Mutating an antibody Fv against MepB

The target was the bacterial MepB protein: MKSQEILKNIFTNINIVKVENQNVDYEGMIFEDNKTVRYHSRLAKKTPKKGGYFVAFYERENNKNKPFNELISMDFLIILVDDESKKGIFIIPKTECIKRGIISSSTSKGKMAMRFYSNWCKNLNSTALKTQKWQSLYFKNL

The starting Fv, numbered sequentially along each chain, was: VH: EVQLVESGGGLVKPGGSLKLSCAASGFTFSNYFMSWVRQSPEKRLEWVATINDNGSFTYYPDSVKGRFTISRDNAKNTLYLQMSSLRSDDTAIYYCTRIAIIPPQFEYWGQGTILTVSS VL: DIVVTQSPKFMSTSAGDRVSITCKARQDVGKAMNWYQQKPGQSPKLLIYRASSRHTGVPDRFTGSGSGTDFTLTISSVQSEDVADYFCQQDESIPKTFGAGTKLELK

Predicted starting complex, target first:
Amino acid sequence: MKSQEILKNIFTNINIVKVENQNVDYEGMIFEDNKTVRYHSRLAKKTPKKGGYFVAFYERENNKNKPFNELISMDFLIILVDDESKKGIFIIPKTECIKRGIISSSTSKGKMAMRFYSNWCKNLNSTALKTQKWQSLYFKNL
Amino acid sequence: EVQLVESGGGLVKPGGSLKLSCAASGFTFSNYFMSWVRQSPEKRLEWVATINDNGSFTYYPDSVKGRFTISRDNAKNTLYLQMSSLRSDDTAIYYCTRIAIIPPQFEYWGQGTILTVSS
Amino acid sequence: DIVVTQSPKFMSTSAGDRVSITCKARQDVGKAMNWYQQKPGQSPKLLIYRASSRHTGVPDRFTGSGSGTDFTLTISSVQSEDVADYFCQQDESIPKTFGAGTKLELK
Repeated sequence: MKSQEILKNIFTNINIVKVENQNVDYEGMIFEDNKTVRYHSRLAKKTPKKGGYFVAFYERENNKNKPFNELISMDFLIILVDDESKKGIFIIPKTECIKRGIISSSTSKGKMAMRFYSNWCKNLNSTALKTQKWQSLYFKNL
Repeated sequence: EVQLVESGGGLVKPGGSLKLSCAASGFTFSNYFMSWVRQSPEKRLEWVATINDNGSFTYYPDSVKGRFTISRDNAKNTLYLQMSSLRSDDTAIYYCTRIAIIPPQFEYWGQGTILTVSS
Repeated sequence: DIVVTQSPKFMSTSAGDRVSITCKARQDVGKAMNWYQQKPGQSPKLLIYRASSRHTGVPDRFTGSGSGTDFTLTISSVQSEDVADYFCQQDESIPKTFGAGTKLELK
């Protein structure tokens, strides 16, 4: 998996808990580091006509897709970007995912997909620029 | 060994300007977010600015936004803080800090440089 | 801004004693609470990150605990080299905010 190749440059050890079949196009994976911190990762897709990168992150329940719930066993959401010569990683804490409505809670429906904007994304509209600003707190060039 | 060495502190009148520098060594500087954190004479710690790894994004609290500019030169392994419109309550020791990658926190601190704003 | 309230302000103890310092965040910060030690005349040093993880080289006698709003730093057997100011800091959101500090002295 391309995700494992990228993650080996960042993490000393990875214990893969699960490869998620419902997110295979995004290399969906659950893993832990050597301090039992739990990560859910995705490899983002480039879309040719829009800035940024697209990711789906949902669970399958009774043949129906639904967003992650706040009870999910996750410490961080990882979004990997591998775009030709440009690589990067978003590492977003669960609490930020709840705050931004990514994960469903008592105050949010959650999202099953969204766009992620690396710090090299240019010519973004004002909504995308606001998203890029908060996402950039969690984005590292590789 | 990680080393962060601040310089450029001094005595400045209210309304004045000053630029701080931080020389980094012992690690790959361009891989890390960097911050400035200050400590008042009462020993209160306050986050002042953060810059991402390539310098494309910066973050500030309202107390300094519009007056302070964090920047970096990755070729010279140097972090900067340009301060303007200085006030007496900007008097502090200013620390250069390296932000850990996972999870982020003020992992390593320099020795600090003293800014005094006084008439 | 997430206000972080730290107590006690001062602590005078004997070598070998167990001491605890508490930190309360006004809002839920998950596990995003860090602890720093500042010895006299020195800059702060990271002790504990993510509520309970020790930074490299930190002795076992330092333990962190808590999540959400309530956090504790415990020193199981205080030594003379532990005389310092201790600060907690929330890392959930910007602005990053610190507690006011706790001064630990030995009798």

All structures and outcomes here came from a structural model and are plausible predictions that no experiment has checked.

1. The first mutant, heavy S56->Q + heavy I102->R, scored far below the starting design, which remained the reference. The model could not place it reliably on MepB. Heavy S56 in CDR-H2 had only grazed target N119, but heavy I102 in CDR-H3 had nestled against target F11, Y39 and I91. A charged arginine probably suited that hydrophobic patch poorly, although the two mutations were not tested apart.

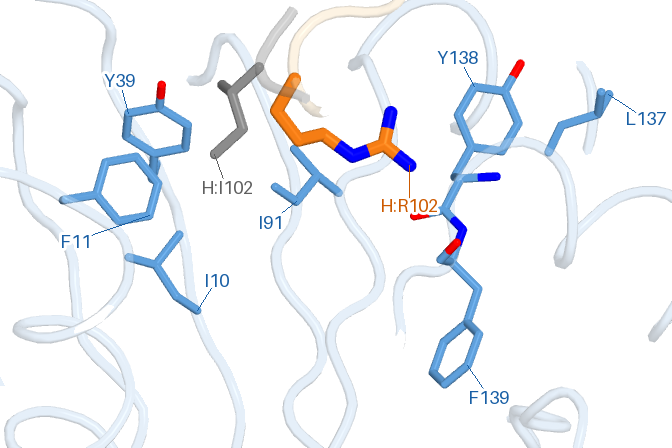
Heavy I102->R is shown near target F11, Y39 and I91, with the old side chain gray, the new one orange and target residues blue. Dashes in these pictures mark polar contacts in a single prediction; the text follows the consensus of the predictions, so the two can differ.

2. With heavy N54->D + light E92->T, predicted affinity rose, and this mutant became the reference. Light E92 in CDR-L3 had hydrogen-bonded to target T95 while holding its negative charge near target E96. Threonine kept the bond and removed the likely repulsion. In CDR-H2, heavy D54 formed hydrogen bonds to target N119 and N141, which the asparagine had only brushed. Either mutation, or both, could have supplied the gain.

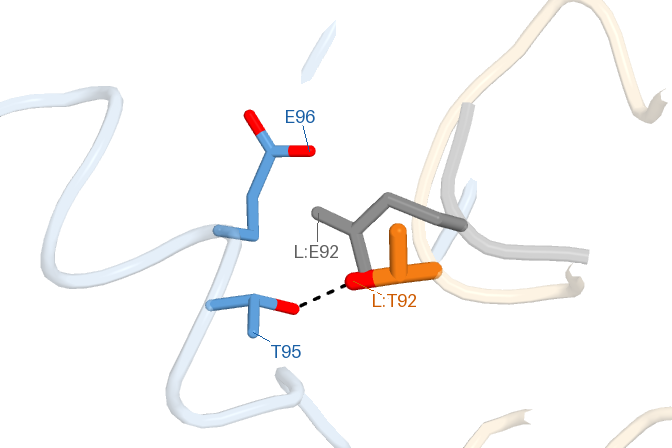
Light E92->T is shown beside target T95 and E96.

3. Heavy D53->N + heavy D54->S + light Y49->H underperformed badly in silico, with no dependable binding mode. In the reference, heavy D53 had hydrogen-bonded to both the backbone and side chain of target N141, with heavy D54 bonding alongside it. Light Y49, a framework residue, had bonded to target K35. Losing both carboxylates while shortening the tyrosine may have disturbed too many polar contacts at once.

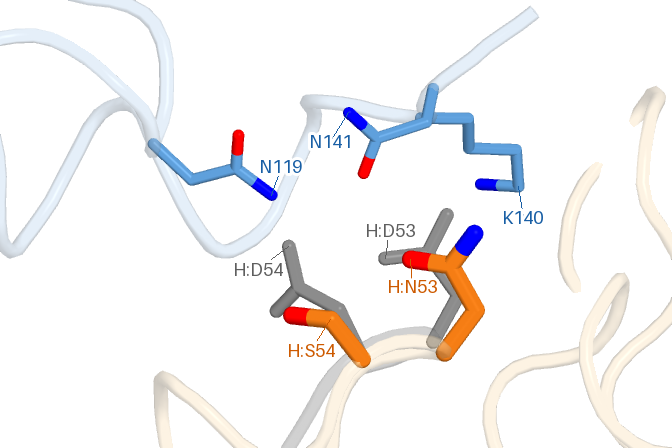
Heavy D53->N + heavy D54->S is shown with target N119, K140 and N141.

4. The combination heavy F33->Y + light Y49->L + light T92->R was predicted to bind much worse. Its position on the target was uncertain, so only the old contacts offered clues. Heavy F33 in CDR-H1 had lain against target L137 and F139, and now carried an extra hydroxyl. Leucine could not reproduce the hydrogen bond from light Y49 to target K35, and a long arginine replaced the compact light-chain partner of target T95.

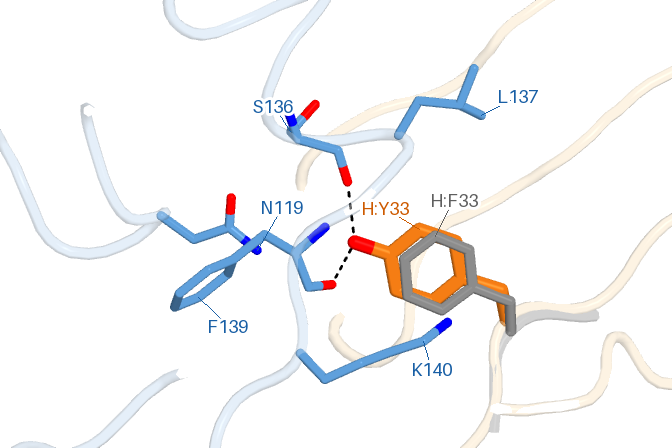
Heavy F33->Y is shown among target N119, S136, L137, F139 and K140.

5. Predicted affinity fell sharply for heavy F33->Y + heavy D54->N. The tyrosine hydrogen-bonded to target N119 and S136 and to the backbone of target S136 and F139, and neighbouring residues gained contacts too. However, heavy N54 made no lasting contact, heavy D53 lost its packing and backbone bond with target N141, and heavy F57 left target N119. The hydroxyl may have won its bonds at the cost of unsettling CDR-H2.

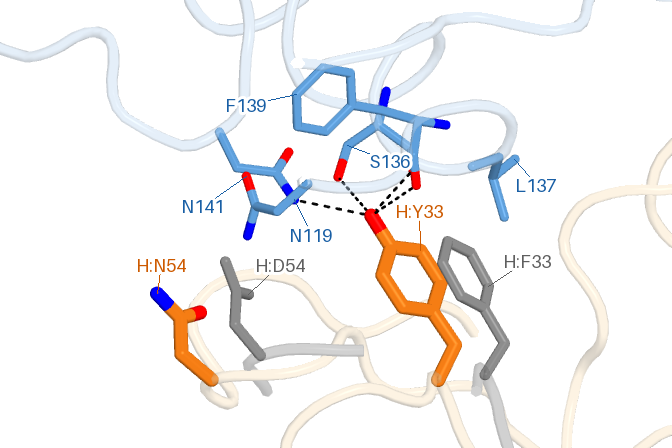
Heavy F33->Y + heavy D54->N is shown with target N119, S136, L137, F139 and N141.

6. Heavy D54->N + light R54->Y + light I94->L scored about level with the reference and was not carried forward. Heavy N54 gave up the hydrogen bonds to target N119 and N141. Light position 54 stayed at the fringe of target K35, and light L94 covered target L137 as isoleucine had. The heavy D54 bonds thus appeared dispensable here, which pointed to the tyrosine as the likelier problem in mutant 5.

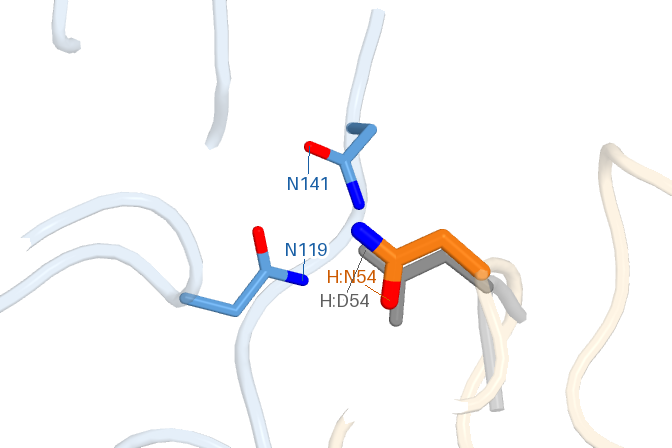
Heavy D54->N is shown next to target N119 and N141.

7. The mutant heavy F33->Y + heavy Y59->F + light I94->L was predicted to destabilize the complex severely. Heavy Y33 again bonded to the backbone of target S136 and F139, and heavy D53 again lost its packing with target N141. Heavy F59 still rested on the helix bearing target K133 and L137, but lacked the hydroxyl that had bonded to their backbone. Light L94 kept its contact with target L137 and had been tolerated before, so the heavy mutations were the stronger suspects.

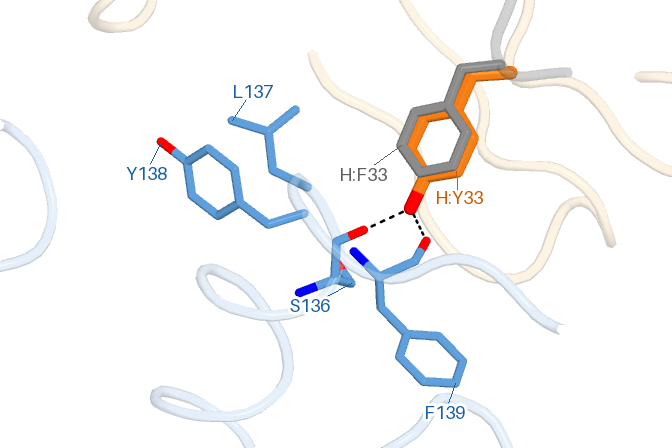
Heavy F33->Y is shown against target S136, L137, Y138 and F139.

8. Heavy F57->V + light D28->E + light R50->A scored far below the reference, and no convincing complex emerged. The ring of heavy F57 had spanned target N119, Q132, K133 and S136, a surface probably too broad for valine. Light R50 in CDR-L2 had formed a salt bridge with target D75 and leaned on target F76, and alanine offered neither the charge nor the reach. Light D28 had only skimmed target T95.

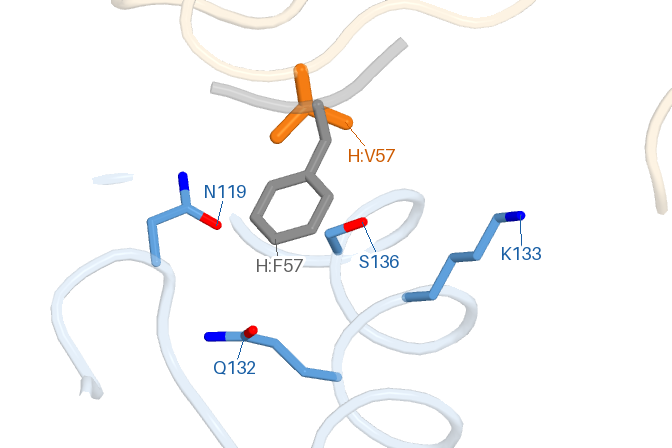
Heavy F57->V is shown with target N119, Q132, K133 and S136.

9. For heavy F57->D + light D28->L, predicted affinity dropped steeply, again without a trustworthy pose. Light R50 was intact this time, and light D28 had been peripheral, so the missing heavy-chain ring was the more plausible cause. Although the target residues beneath it were polar, they seemed to favor a flat packing partner over a small charged one.

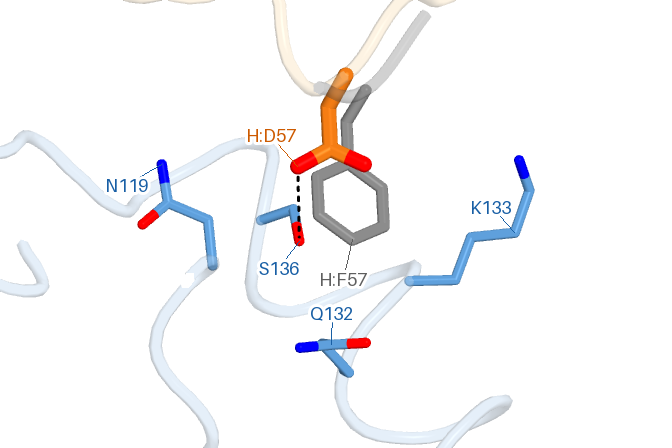
Heavy F57->D is shown facing target N119, Q132, K133 and S136.

10. Heavy D54->P + heavy Y59->Q + light Y49->W was predicted to bind far worse, and the model found no secure placement. Glutamine removed the ring that heavy Y59 had laid against target K133 and L137, while proline constrained the CDR-H2 backbone. Tryptophan replaced the light-chain hydroxyl that had bonded to target K35 with a bulkier ring system. Any of these could have contributed.

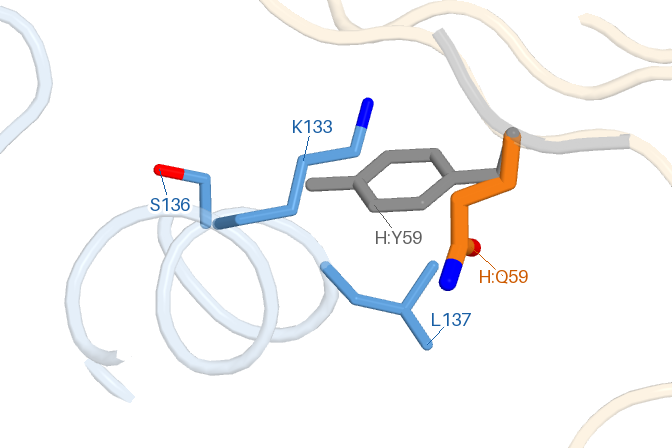
Heavy Y59->Q is shown overlaid on the reference pose, with target K133, S136 and L137.

11. In silico, heavy F33->Y + heavy Y59->F + heavy P103->L underperformed by a wide margin. Heavy L103 contacted target F76 as proline had. Heavy Y33 bonded to the backbone of target S136 and F139 and also reached target K140, while heavy F59 kept its packing but lost its bonds to the helix backbone. As in mutant 7, moving a hydroxyl from heavy position 59 to 33 looked a poor trade, though the contacts did not fully explain the size of the loss.

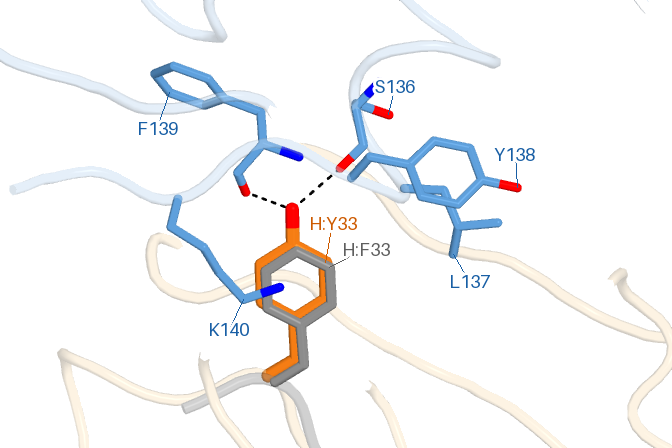
Heavy F33->Y is shown with target S136, L137, Y138, F139 and K140.

12. Heavy N31->M + heavy F57->L + light S93->G scored far lower than the reference and could not be positioned with confidence. Heavy N31 had bonded to target K140 through its backbone, which methionine could in principle still do, and light S93 had hardly reached target K99. That left heavy L57 as the leading suspect, suggesting that hydrophobicity alone could not replace the aromatic face.

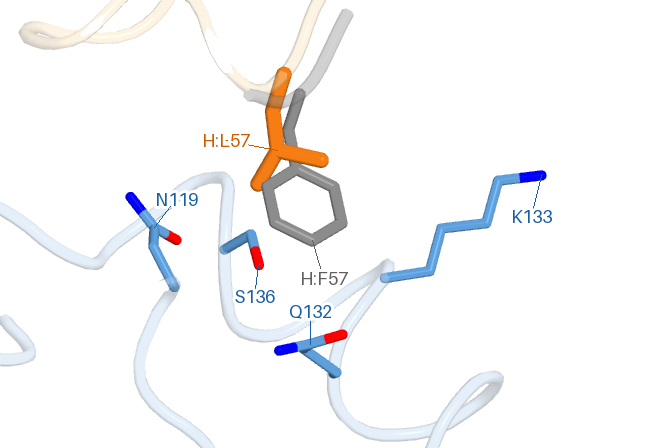
Heavy F57->L is shown near target N119, Q132, K133 and S136.

13. Together, heavy D53->P + heavy D54->N + heavy F57->N were predicted to destabilize the complex greatly, leaving its geometry unresolved. Proline could not offer the carboxylate with which heavy D53 had held target N141, and asparagine removed the heavy F57 ring from the target helix. Heavy N54 had been tolerated in mutant 6, so the other two mutations probably mattered more.

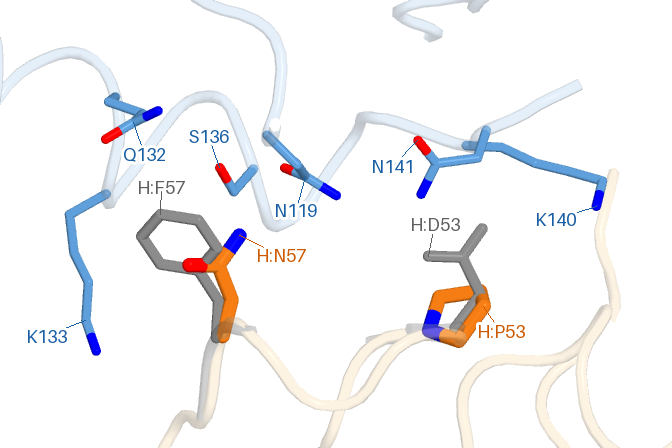
Heavy F57->N + heavy D53->P is shown overlaid on the reference pose, with target N119, Q132, K133, S136, K140 and N141.

14. Heavy D54->L + heavy S56->D + heavy T58->V left predicted affinity essentially unchanged, and the reference stood. Heavy L54 traded hydrogen bonds for packing against target N141, while heavy D56 picked up a bond to target N119, perhaps in compensation. Heavy V58 retained the bond to target K133, which came from the binder's backbone and needed no hydroxyl.

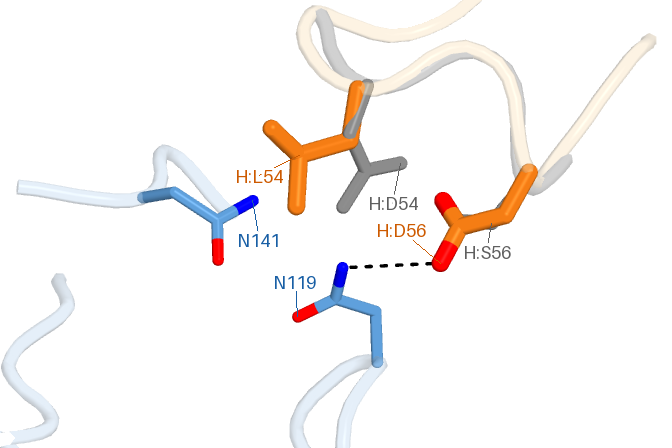
Heavy D54->L + heavy S56->D is shown beside target N119 and N141.

15. The mutant heavy D54->T + heavy I101->V + heavy I102->L was predicted to bind worse. Heavy T54 made only glancing contact with target N119 and N141, and heavy V101 still met target K140. Heavy L102 kept target F11 and I91 but lost target Y39, and heavy P103 came away from target F76. Since heavy position 54 had tolerated other residues, a poorer CDR-H3 fit to the hydrophobic patch was the likelier explanation.

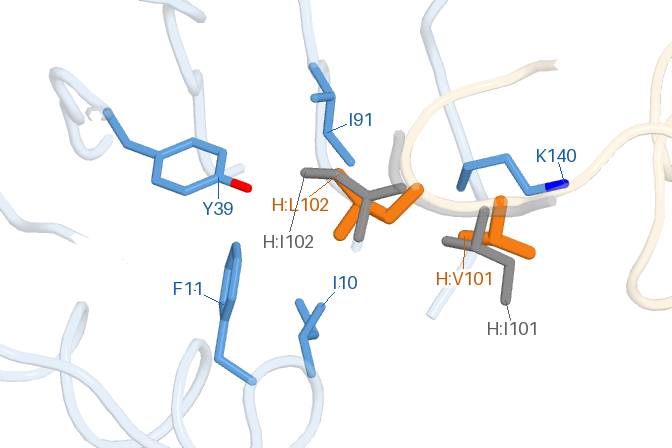
Heavy I102->L + heavy I101->V is shown with target I10, F11, Y39, I91 and K140.

16. Heavy T58->S + heavy P103->S + heavy P104->H outperformed the reference in silico and replaced it. Heavy P104 had made no persistent contact, whereas the histidine ring settled against target L137 and Y138. Heavy S103 largely let go of target F76, but heavy I102 took up that contact, and heavy S58 preserved the backbone bond to target K133. Removing both prolines may have let CDR-H3 fit more closely, although no mutation was tested alone.

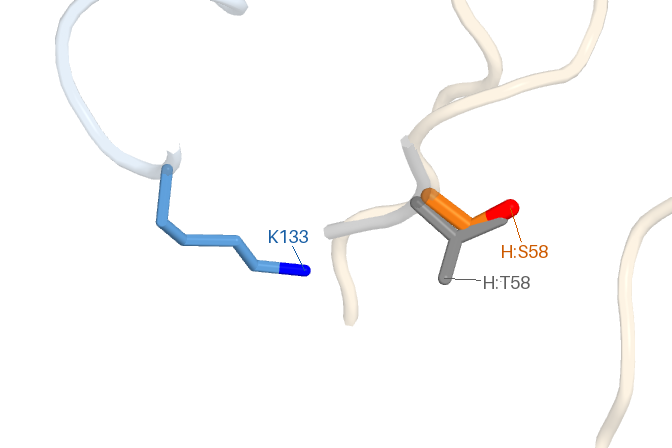
Heavy T58->S is shown next to target K133.

17. With heavy S56->T + light R54->Y, predicted affinity held about steady, and neither mutation was kept. Heavy T56 brushed target N119 just as serine had, and light Y54 lost an already marginal contact with target K35. Both positions seemed too peripheral for these substitutions to matter.

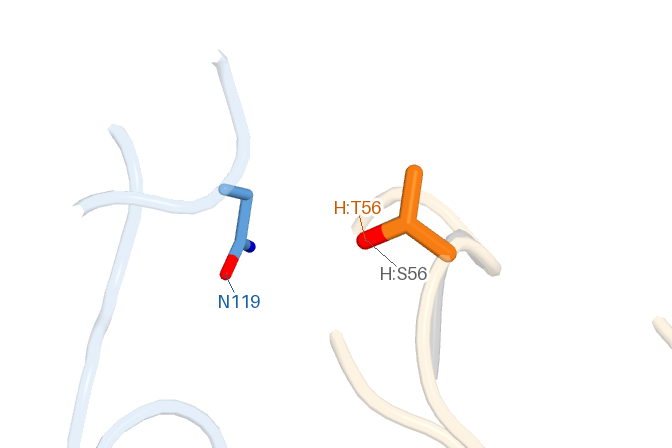
Heavy S56->T is shown near target N119.

The best design was mutant 16, which scored far above the start and had a confidently modelled interface. It carried heavy N54->D + heavy T58->S + heavy P103->S + heavy P104->H + light E92->T.

Its sequence was: VH: EVQLVESGGGLVKPGGSLKLSCAASGFTFSNYFMSWVRQSPEKRLEWVATINDDGSFSYYPDSVKGRFTISRDNAKNTLYLQMSSLRSDDTAIYYCTRIAIISHQFEYWGQGTILTVSS VL: DIVVTQSPKFMSTSAGDRVSITCKARQDVGKAMNWYQQKPGQSPKLLIYRASSRHTGVPDRFTGSGSGTDFTLTISSVQSEDVADYFCQQDTSIPKTFGAGTKLELK

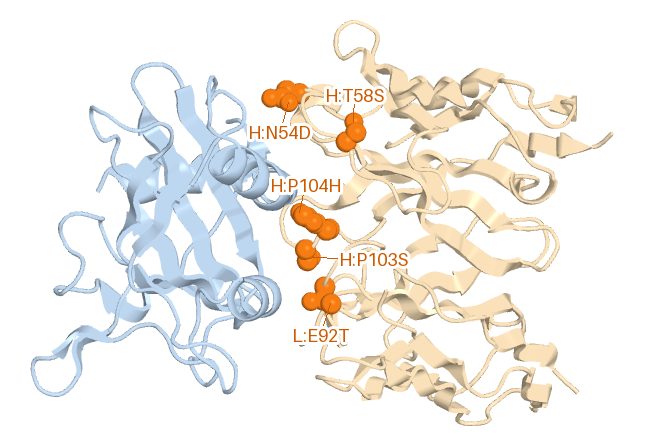
The whole final complex is shown with the target pale blue, the binder pale orange and the side chains that differ from the start as orange spheres.

Because every mutant combined mutations, the preferences at single positions remained inferences. The predictions favored ring side chains around the target helix running from Q132 to Y138. These were phenylalanine at heavy 33 against target L137 and F139, phenylalanine at heavy 57 across target Q132, K133 and S136, tyrosine at heavy 59 bonding to the helix backbone, and histidine at heavy 104 against target L137 and Y138. They also favored isoleucine at heavy 101 and 102, with the latter finally covering target I10, F11, F76 and I91.

Among the polar contacts, the predictions favored aspartate at heavy 53 for target N141, tyrosine at light 49 for target K35, arginine at light 50 for target D75, and a small neutral hydrogen-bonding residue at light 92 for target T95. Heavy 54, 56 and 58 and light 54 allowed some variation, and light 94 accepted either isoleucine or leucine against target L137.

The predictions argued against a charge in the hydrophobic patch, an acid beside target E96, and the loss of the heavy F57 ring or the heavy Y59 hydroxyl. They also disfavored tyrosine at heavy 33, since every mutant carrying it scored far lower, even when it made new hydrogen bonds.